A binder for this site on the DUF1922 domain-containing protein from Methanomicrobiaceae faces a mixed chemical problem. It must cover nonpolar and aromatic side chains on the target's helices while accommodating the glutamates and glutamines among them, which need water or a hydrogen-bonding partner. All structures and changes in binding described here are computed, not measured.

Target sequence: MYLILKCPGCSTFTYVDKYSPQRLCPQCGEIIDVAGATIYLEVSDYRLAESIIAELKKYLTAQKRKDLTEEEREQIRKEYAEWMKQTLLNPEKSNDSKKMTKIIES

Starting nanobody sequence: QVQLVESGGGLVQPGGSLRLSCAASGFIVNFMTMTWVRQAPGKGPEWIAVIDPMGNTQRTDSTKGRFTISRDNAKNTLYLQMTSLKPEDTALYYCAKGKLRELWLEYRGPGTQVTVSS

Predicted starting complex, target first:
């Protein structure tokens, strides 16, 4: 299991092994105190962790922002939790048997 | 305050192409499950394509691979590239956020009209 977080020392996005006894920042070399760090997401695959970090950096750079809000972090955590439960997305290919319920437009 | 606003629809001749856009605010498109749905007059809604947070896509068989879902993280925008358009593709097209079945319960945009006619 890997934790996606922001290094408290240099503010780079990185991931660490959740169960490793030592967690060093690859950018600045500081030991990361996970207990005091903001955890963005927990994932089982380091390649997924790398992909998510790349997308976070790209989004934040394009928006000229330094970080996500707590609400945005919670939305991401919720979406990945649901994705993991479903194993794979399998969207229904026919809508003829579906009942439409009230649609909330924002 | 989630908002979804579709654009890019219009009148197009058979065989033509359109790219629909869905501009999103209040959430980050690339980290969500996003869906395109269409509804023709007098018919029920039909999902068209979905993209998950991992970038995996699935498409409905009825469009026979003519429609491709994609996204642009920098613009926080979802796309539907439509090619080889046919009169039966005439419908209101809208995007939705969330789980596939619950997408239509949570959020969708007002839609953009696509009309395929000679």
């Amino acid at each position: 299991m890997y934790l996606i977080l922001k290094c408290p020392g240099c503010s780079t996005f990185t991931y660490v092994d959740k169960y490793s006894p030592q967690r060093l920042c690859p950018q600045c070399g500081e030991i990361i105190d996970v207990a005091g760090a903001t955890i963005y997401l927990e994932v089982s695959d380091y390649r997924l962790a790398e992909s998510i970090i790349a997308e976070l950096k790209k989004y934040l750079t394009a928006q000229k922002r330094k970080d996500l809000t707590e609400e945005e972090r919670e939305q991401i955590r919720k979406e990945y939790a649901e994705w993991m439960k479903q194993t794979l997305l399998n969207p229904e290919k026919s809508n003829d048997s579906k009942k439409m319920t009230k649609i909330i437009e924002s | 305050q989630v908002q979804l606003v579709e654009s890019g629809g219009g009148l197009v001749q058979p065989g033509g192409s359109l790219r629909l856009s869905c501009a999103a605010s209040g959430f980050i498109v690339n980290f969500m499950t996003m869906t395109w749905v269409r509804q023709a007059p007098g018919k029920g809604p039909e999902w068209i394509a979905v993209i998950d947070p991992m970038g995996n896509t699935q498409r409905t068989d009825s469009t026979k691979g003519r429609f491709t879902i994609s996204r642009d993280n920098a613009k926080n925008t979802l796309y539907l590239q439509m090619t080889s358009l046919k009169p039966e593709d005439t419908a209101l097209y809208y995007c939705a956020k969330g789980k596939l079945r619950e997408l239509w319960l949570e959020y969708r945009g007002p839609g953009t009209q696509v009309t395929v006619s000679s």

Numbering is sequential along each chain and follows no antibody scheme. Each trial modifies the reference, meaning the best design so far, and substitutions carry forward only when the variant replaces it.

## Trial 1

Problem: How does the starting design respond to p.Ile28Trp in CDR1 with p.Lys99Arg in CDR3?

Solution: The pair ranks lower. In the reference, binder Ile28 rests against target Tyr59 and Leu68, and binder Lys99 against target Glu82. The variant cannot be placed reliably, so its contacts are unknown, and neither substitution can be singled out.

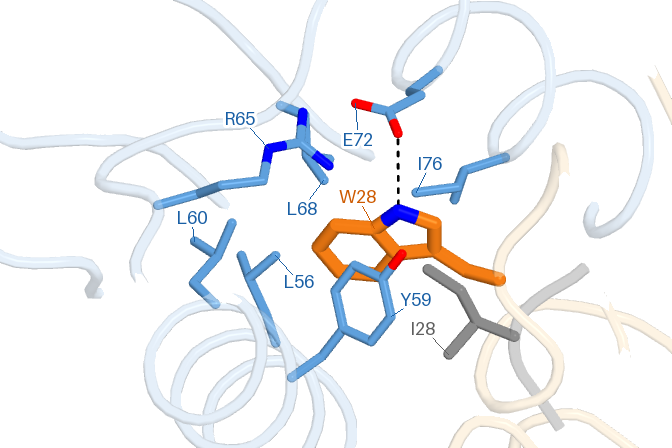
Close-up of p.Ile28Trp, with the old side chain gray, the new one orange, and target residues including Tyr59 and Leu68 blue. These views use one predicted model apiece and draw its polar contacts as dashes; the text goes by what most predictions agree on, which may be fewer bonds.

## Trial 2

Problem: What does p.Leu100Thr in CDR3 do?

Solution: It is favored by the calculation and enters the reference. Binder Leu100 has no persistent target contact, whereas Thr100 grazes target Ser106, and the binder shifts position. A small polar side chain may suit this peripheral spot better than leucine, though so light a contact explains little.

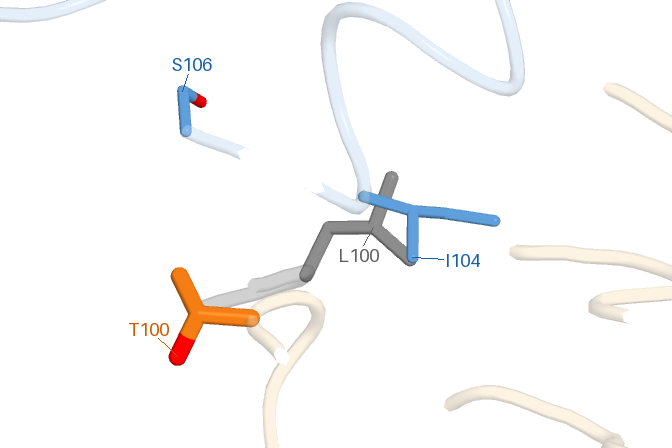
The p.Leu100Thr site near target Ile104 and Ser106, with the old binder overlaid on the new pose.

## Trial 3

Problem: What follows from p.Phe31Tyr in CDR1 with p.Pro53Ala in CDR2?

Solution: Predicted affinity is much lower. Binder Phe31 nestles among target Ile52, Glu55, Leu56, Ile76 and Tyr80, while binder Pro53 meets target Glu79 and Tyr80. No dependable arrangement emerges for the variant. Burying a hydroxyl in mostly nonpolar surroundings could be costly, as could losing proline's ring.

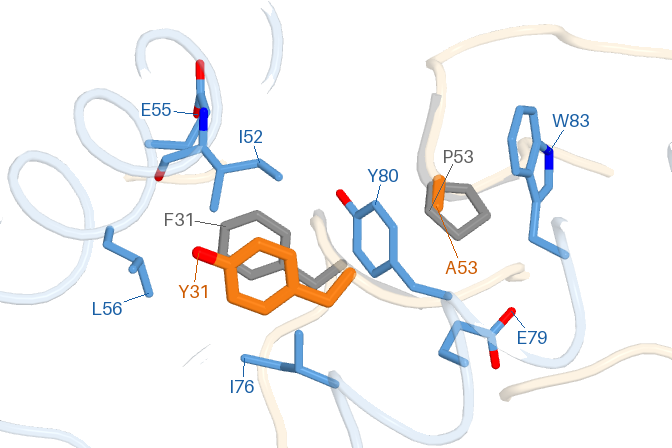
Substitutions p.Phe31Tyr and p.Pro53Ala overlaid on the reference pose, near target Leu56, Ile76 and Tyr80.

## Trial 4

Problem: How do p.Phe31Thr and p.Pro53Leu fare at the same positions?

Solution: They underperform badly in silico, leaving the binder's placement uncertain. Threonine probably cannot fill the space phenylalanine occupies between target Ile52 and Ile76. Leucine also changes the shape presented to target Glu79 and Tyr80, so the effects cannot be separated.

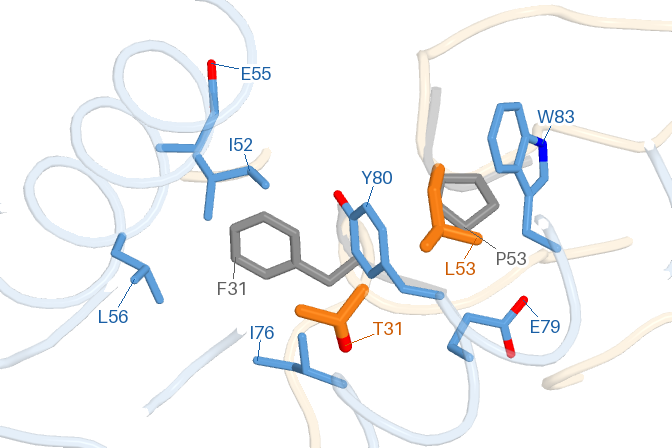
Substitutions p.Phe31Thr and p.Pro53Leu overlaid on the reference pose, near target Ile52, Glu79 and Tyr80.

## Trial 5

Problem: What happens with p.Phe31His alone?

Solution: It is predicted to weaken binding greatly, and no trustworthy complex results. Histidine keeps a flat ring but is smaller and more polar than phenylalanine. The patch around target Leu56 and Ile76 appears to need more than aromatic character.

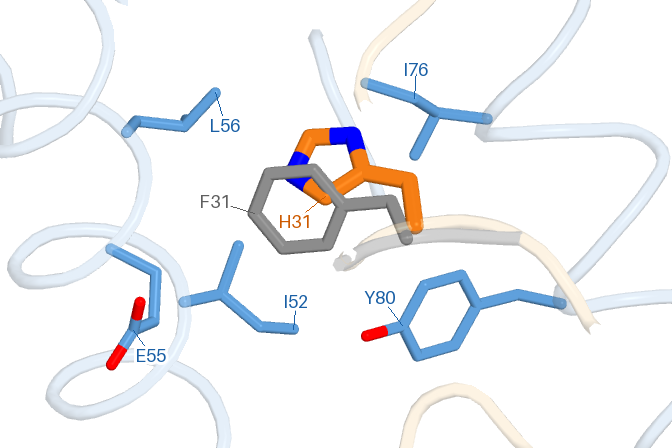
Substitution p.Phe31His overlaid on the reference pose, among target Ile52, Leu56, Ile76 and Tyr80.

## Trial 6

Problem: What is the effect of adding charges to CDR1 through p.Phe27Asp and p.Asn30Arg?

Solution: The variant ranks far lower. In the reference, binder Phe27 skims target Tyr59, Glu72 and Gln75, and binder Asn30 hydrogen-bonds to target Glu55. The new contacts are unresolved. Aspartate might be repelled by target Glu72, or arginine might be too long for asparagine's place.

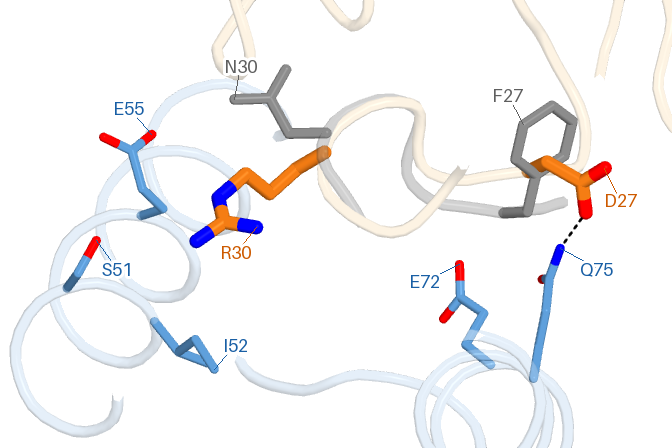
Substitutions p.Phe27Asp and p.Asn30Arg with target Glu55, Glu72 and Gln75.

## Trial 7

Problem: How does CDR3 take p.Lys99Arg together with p.Thr100Asn?

Solution: Predicted affinity is higher, and both substitutions join the reference. Binder Lys99 hydrogen-bonds to target Gln86 and leans on target Ile103, whereas Arg99 only brushes that isoleucine. Binder Asn100 gives up threonine's light touch on target Ser106. These sparser contacts do not explain the gain.

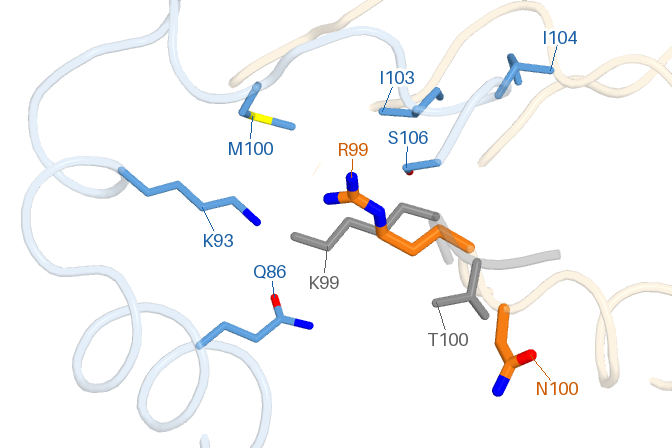
Substitutions p.Lys99Arg and p.Thr100Asn with target Gln86, Ile103 and Ser106.

## Trial 8

Problem: What comes of p.Arg99Lys with p.Glu106Lys, both in CDR3?

Solution: The calculation disfavors them. Binder Lys99 sits more fully against target Ile103, and binder position 106 has no lasting contact either way. Framework Trp47 gains contact with target Met100, while binder Gln58 loses its hydrogen bond to that methionine's backbone, a loss that may contribute.

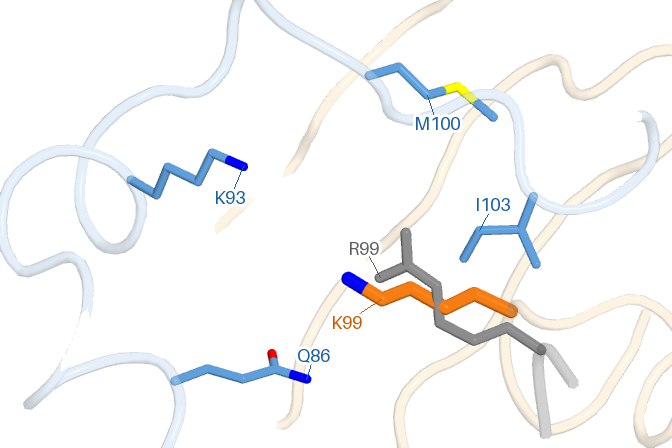
Substitution p.Arg99Lys with target Gln86, Met100 and Ile103.

## Trial 9

Problem: How does CDR1 respond to p.Phe31Trp and p.Thr33Arg?

Solution: The design ranks far lower and has no reliable bound geometry. Binder Thr33 normally hydrogen-bonds to target Glu79 through both backbone and side chain. Arginine offers a complementary charge but may disrupt that close fit, while tryptophan may crowd phenylalanine's site.

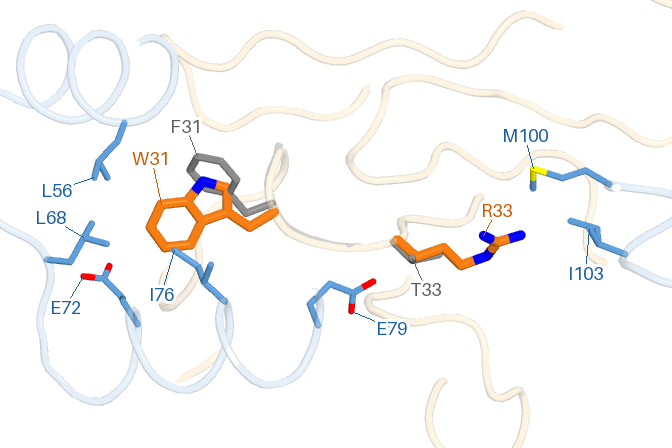
Substitutions p.Phe31Trp and p.Thr33Arg overlaid on the reference pose, near target Leu56, Ile76 and Glu79.

## Trial 10

Problem: What does p.Ile28Trp do by itself?

Solution: It is strongly disfavored by the calculation. Isoleucine's contacts with target Tyr59 and Leu68 give way to an uncertain placement. The larger indole ring may be hard to accommodate with the rest of this binder unchanged.

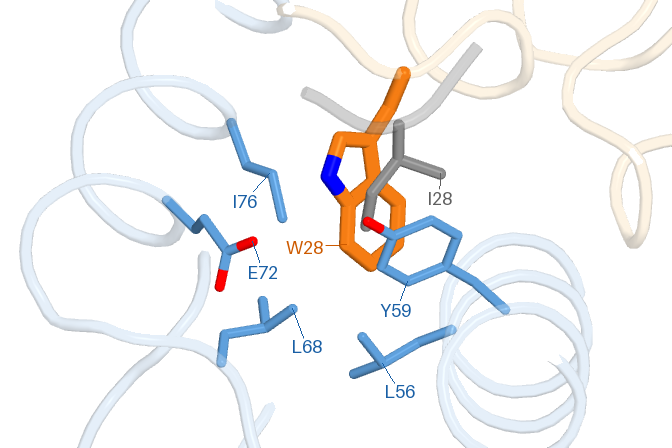
Substitution p.Ile28Trp with target Leu56, Tyr59, Leu68 and Ile76.

## Trial 11

Problem: What results from p.Met32Glu in CDR1 with p.Arg99Trp in CDR3?

Solution: Predicted affinity falls sharply, with no convincing model of the complex. Binder Met32 lies along target Gln75, Ile76 and Glu79, so glutamate there could bring like charges together. The bulky tryptophan near target Ile103 may also contribute.

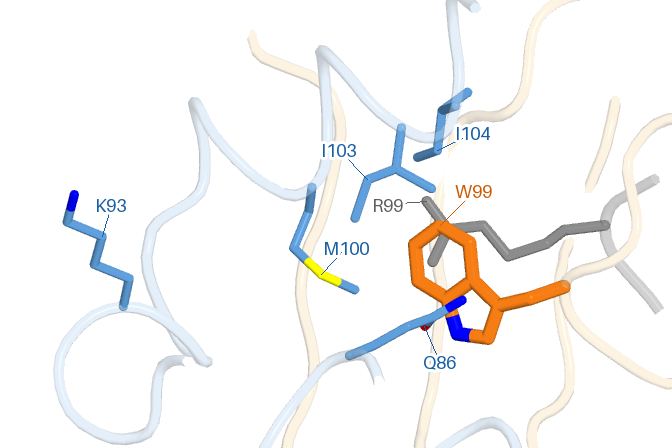
Substitution p.Arg99Trp with target Gln86, Ile103 and Ile104.

## Trial 12

Problem: How does p.Phe31Trp perform on its own?

Solution: It underperforms by a wide margin in silico, and its contacts cannot be assigned. Taken with the histidine result, this suggests that the hollow lined by target Ile52, Leu56, Ile76 and Tyr80 suits both the size and the nonpolar character of phenylalanine.

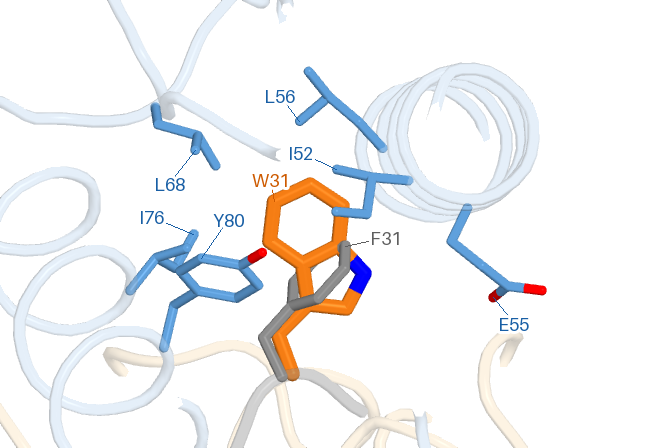
Substitution p.Phe31Trp among target Ile52, Leu56, Ile76 and Tyr80.

## Trial 13

Problem: What changes with p.Asn30Asp in CDR1?

Solution: Binding is predicted to weaken greatly, and the variant's position is unclear. Binder Asn30 can donate a hydrogen bond to target Glu55, while aspartate offers a similar shape with a negative charge. A neutral side chain may fit best here, consistent with the arginine variant in trial 6.

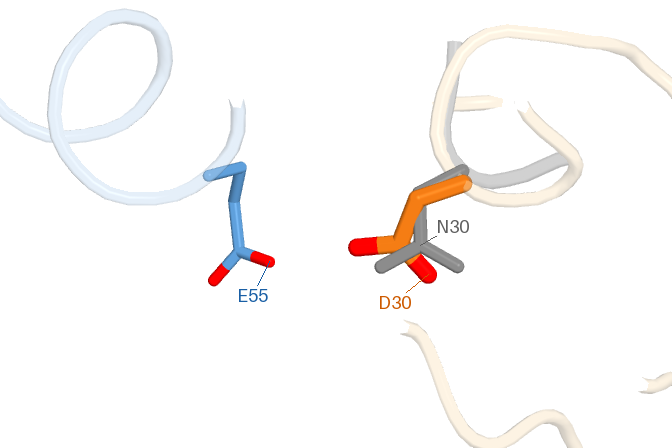
Substitution p.Asn30Asp beside target Glu55.

## Trial 14

Problem: Where does p.Arg99Phe in CDR3 rank?

Solution: It ranks lower. Phenylalanine settles against target Ile103 and Ile104, where arginine only grazes the former, but binder Gln58 loses its hydrogen bond to the backbone of target Met100. Added nonpolar contact may not repay a disturbance elsewhere.

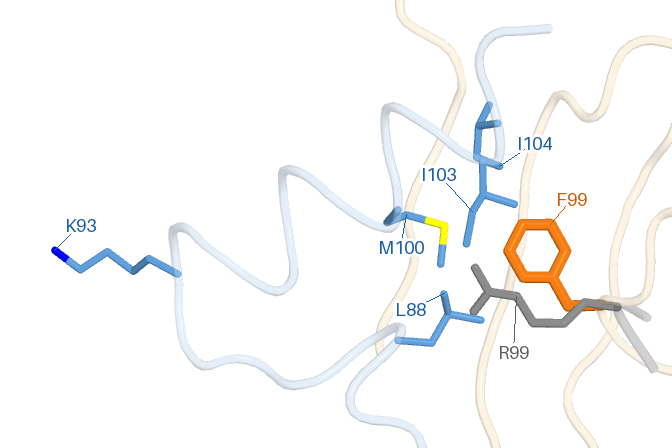
Substitution p.Arg99Phe with target Met100, Ile103 and Ile104.

## Trial 15

Problem: What does shortening a CDR3 side chain through p.Arg101Ser do?

Solution: Predicted affinity is lower. Binder Arg101 lies against target Ile104, whereas serine just reaches target Met100. The binder shifts, its Trp47 trades target Ile104 for Met100, and its Gln58 loses both packing and hydrogen bonding with that methionine. Arginine's long side chain may help hold this region in register.

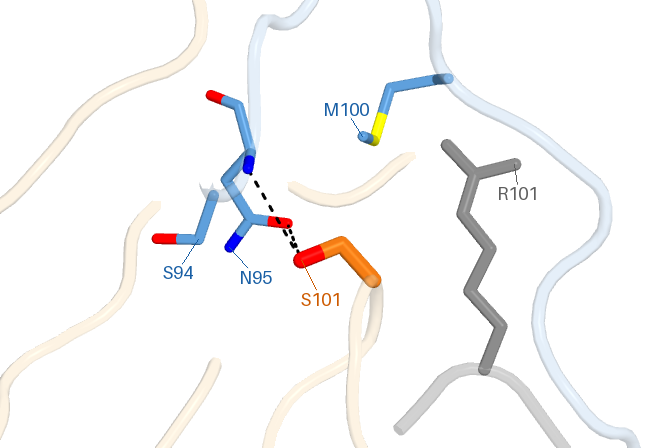
The p.Arg101Ser site near target Ser94, Asn95 and Met100, with the old binder overlaid on the new pose.

## Trial 16

Problem: How do p.Asn100Thr and p.Arg101Lys behave together in CDR3?

Solution: The calculation strongly disfavors them. The binder moves, its Thr100 lightly touches target Ile103, and its Lys101 loses arginine's contact with target Ile104. Since threonine is tolerated in trial 2, positive charge alone may be insufficient at binder position 101, although lysine is not tested separately.

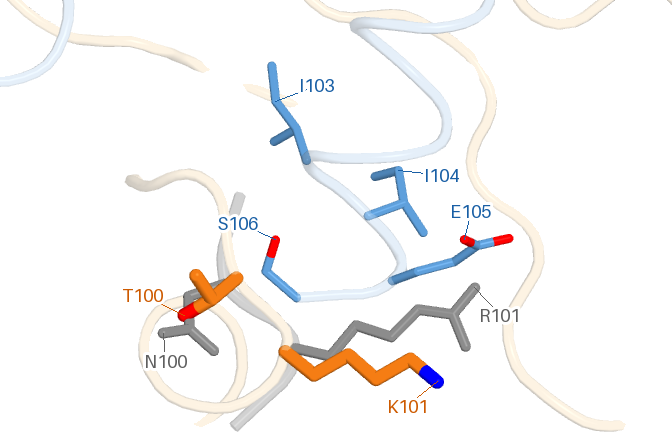
Substitutions p.Asn100Thr and p.Arg101Lys with target Ile103, Ile104, Glu105 and Ser106.

## Trial 17

Problem: What follows from p.Asp52Met in CDR2 with p.Arg99Gln in CDR3?

Solution: The pair ranks far lower. Binder Asp52 makes only glancing contact with target Trp83 and Met100, as binder Arg99 does with target Ile103. The variant has no dependable placement, and these faint contacts leave the large drop unexplained.

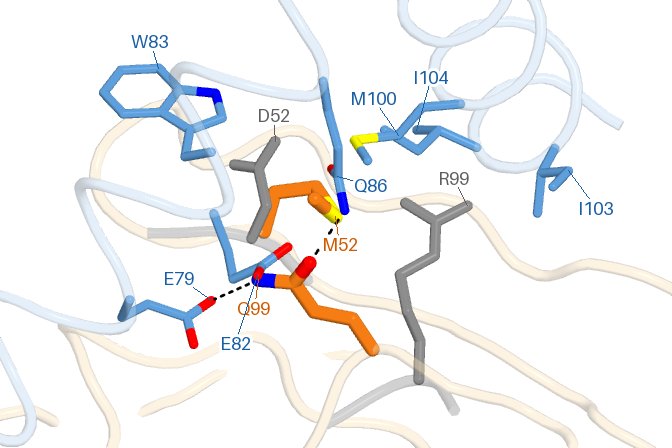
Substitutions p.Asp52Met and p.Arg99Gln with target Trp83, Met100 and Ile103.

## Trial 18

Problem: How does p.Ile28Tyr in CDR1 fare?

Solution: It underperforms heavily in silico, without a clear binding mode. As with tryptophan, a large ring seems a poor replacement for isoleucine beside target Tyr59 and Leu68 in this reference.

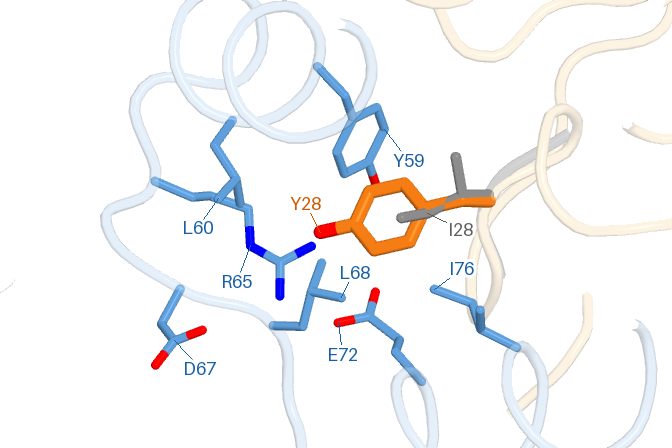
Substitution p.Ile28Tyr overlaid on the reference pose, near target Tyr59, Leu60 and Leu68.

## Trial 19

Problem: What happens when p.Ile28Trp in CDR1 accompanies p.Pro53Ile in CDR2?

Solution: The pair is predicted to strengthen binding greatly, and both enter the reference. Binder Trp28 keeps contact with target Tyr59 and exchanges target Leu68 for Glu55, Leu56 and Ile76. Binder Ile53 retains target Glu79 and Tyr80 and adds Trp83. Meanwhile, binder Phe31 leaves target Glu55 and Leu56 and gains Leu41, binder Met54 gains target Tyr80, and binder Asn30 loses its hydrogen bond to target Glu55.

Tryptophan alone is strongly disfavored on the same reference in trial 10, so its effect depends on position 53. Isoleucine there may permit a repacking in which Phe31 makes room for the indole. The effect of p.Pro53Ile alone is unknown.

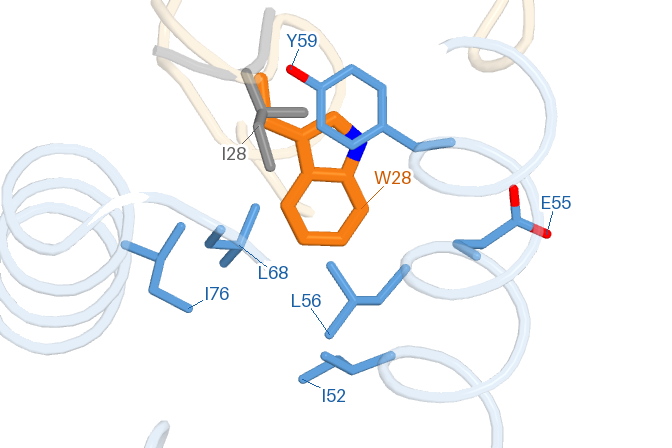
Substitution p.Ile28Trp with target Glu55, Leu56, Tyr59 and Ile76.

## What the target wants

The design from trial 19 is the best overall and ranks far higher than the start. It carries p.Ile28Trp, p.Pro53Ile, p.Lys99Arg and p.Leu100Asn.

Final sequence: QVQLVESGGGLVQPGGSLRLSCAASGFWVNFMTMTWVRQAPGKGPEWIAVIDIMGNTQRTDSTKGRFTISRDNAKNTLYLQMTSLKPEDTALYYCAKGRNRELWLEYRGPGTQVTVSS

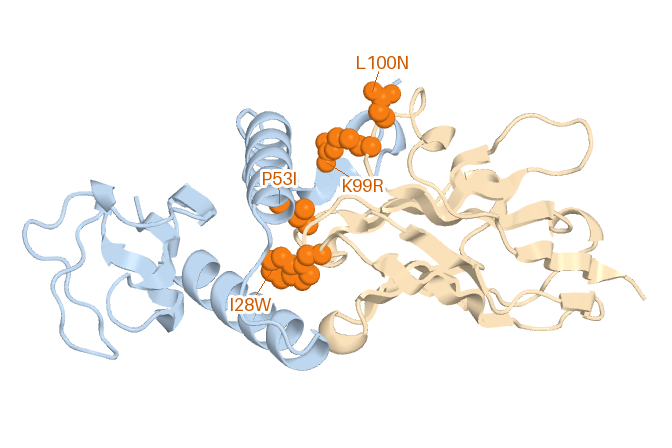
The final complex, with the target pale blue, the binder pale orange, and side chains that differ from the start as orange spheres.

The predictions favor a closely fitted nonpolar cluster against the target's helices: binder Trp28 paired with Ile53, phenylalanine at 31, and methionines at 32 and 54. Neutral polar side chains meet the acids, with binder Thr33 hydrogen-bonding to target Glu79 and framework Asn73 to target Glu55.

Near the target's C-terminus, binder Thr35, Trp47, Val50 and Gln58 together cover target Met100, Ile103 and Ile104. Arginine is favored at binder positions 99 and 101. In the final model both make backbone hydrogen bonds with target Glu105, and Arg99 also bonds to target Gln86. A small polar residue appears to suit binder position 100.

The predictions argue against resizing binder Phe31 or making it polar, placing acidic side chains beside the target's glutamates, replacing binder Arg101, and introducing a large ring at binder position 28 without the accompanying isoleucine at 53.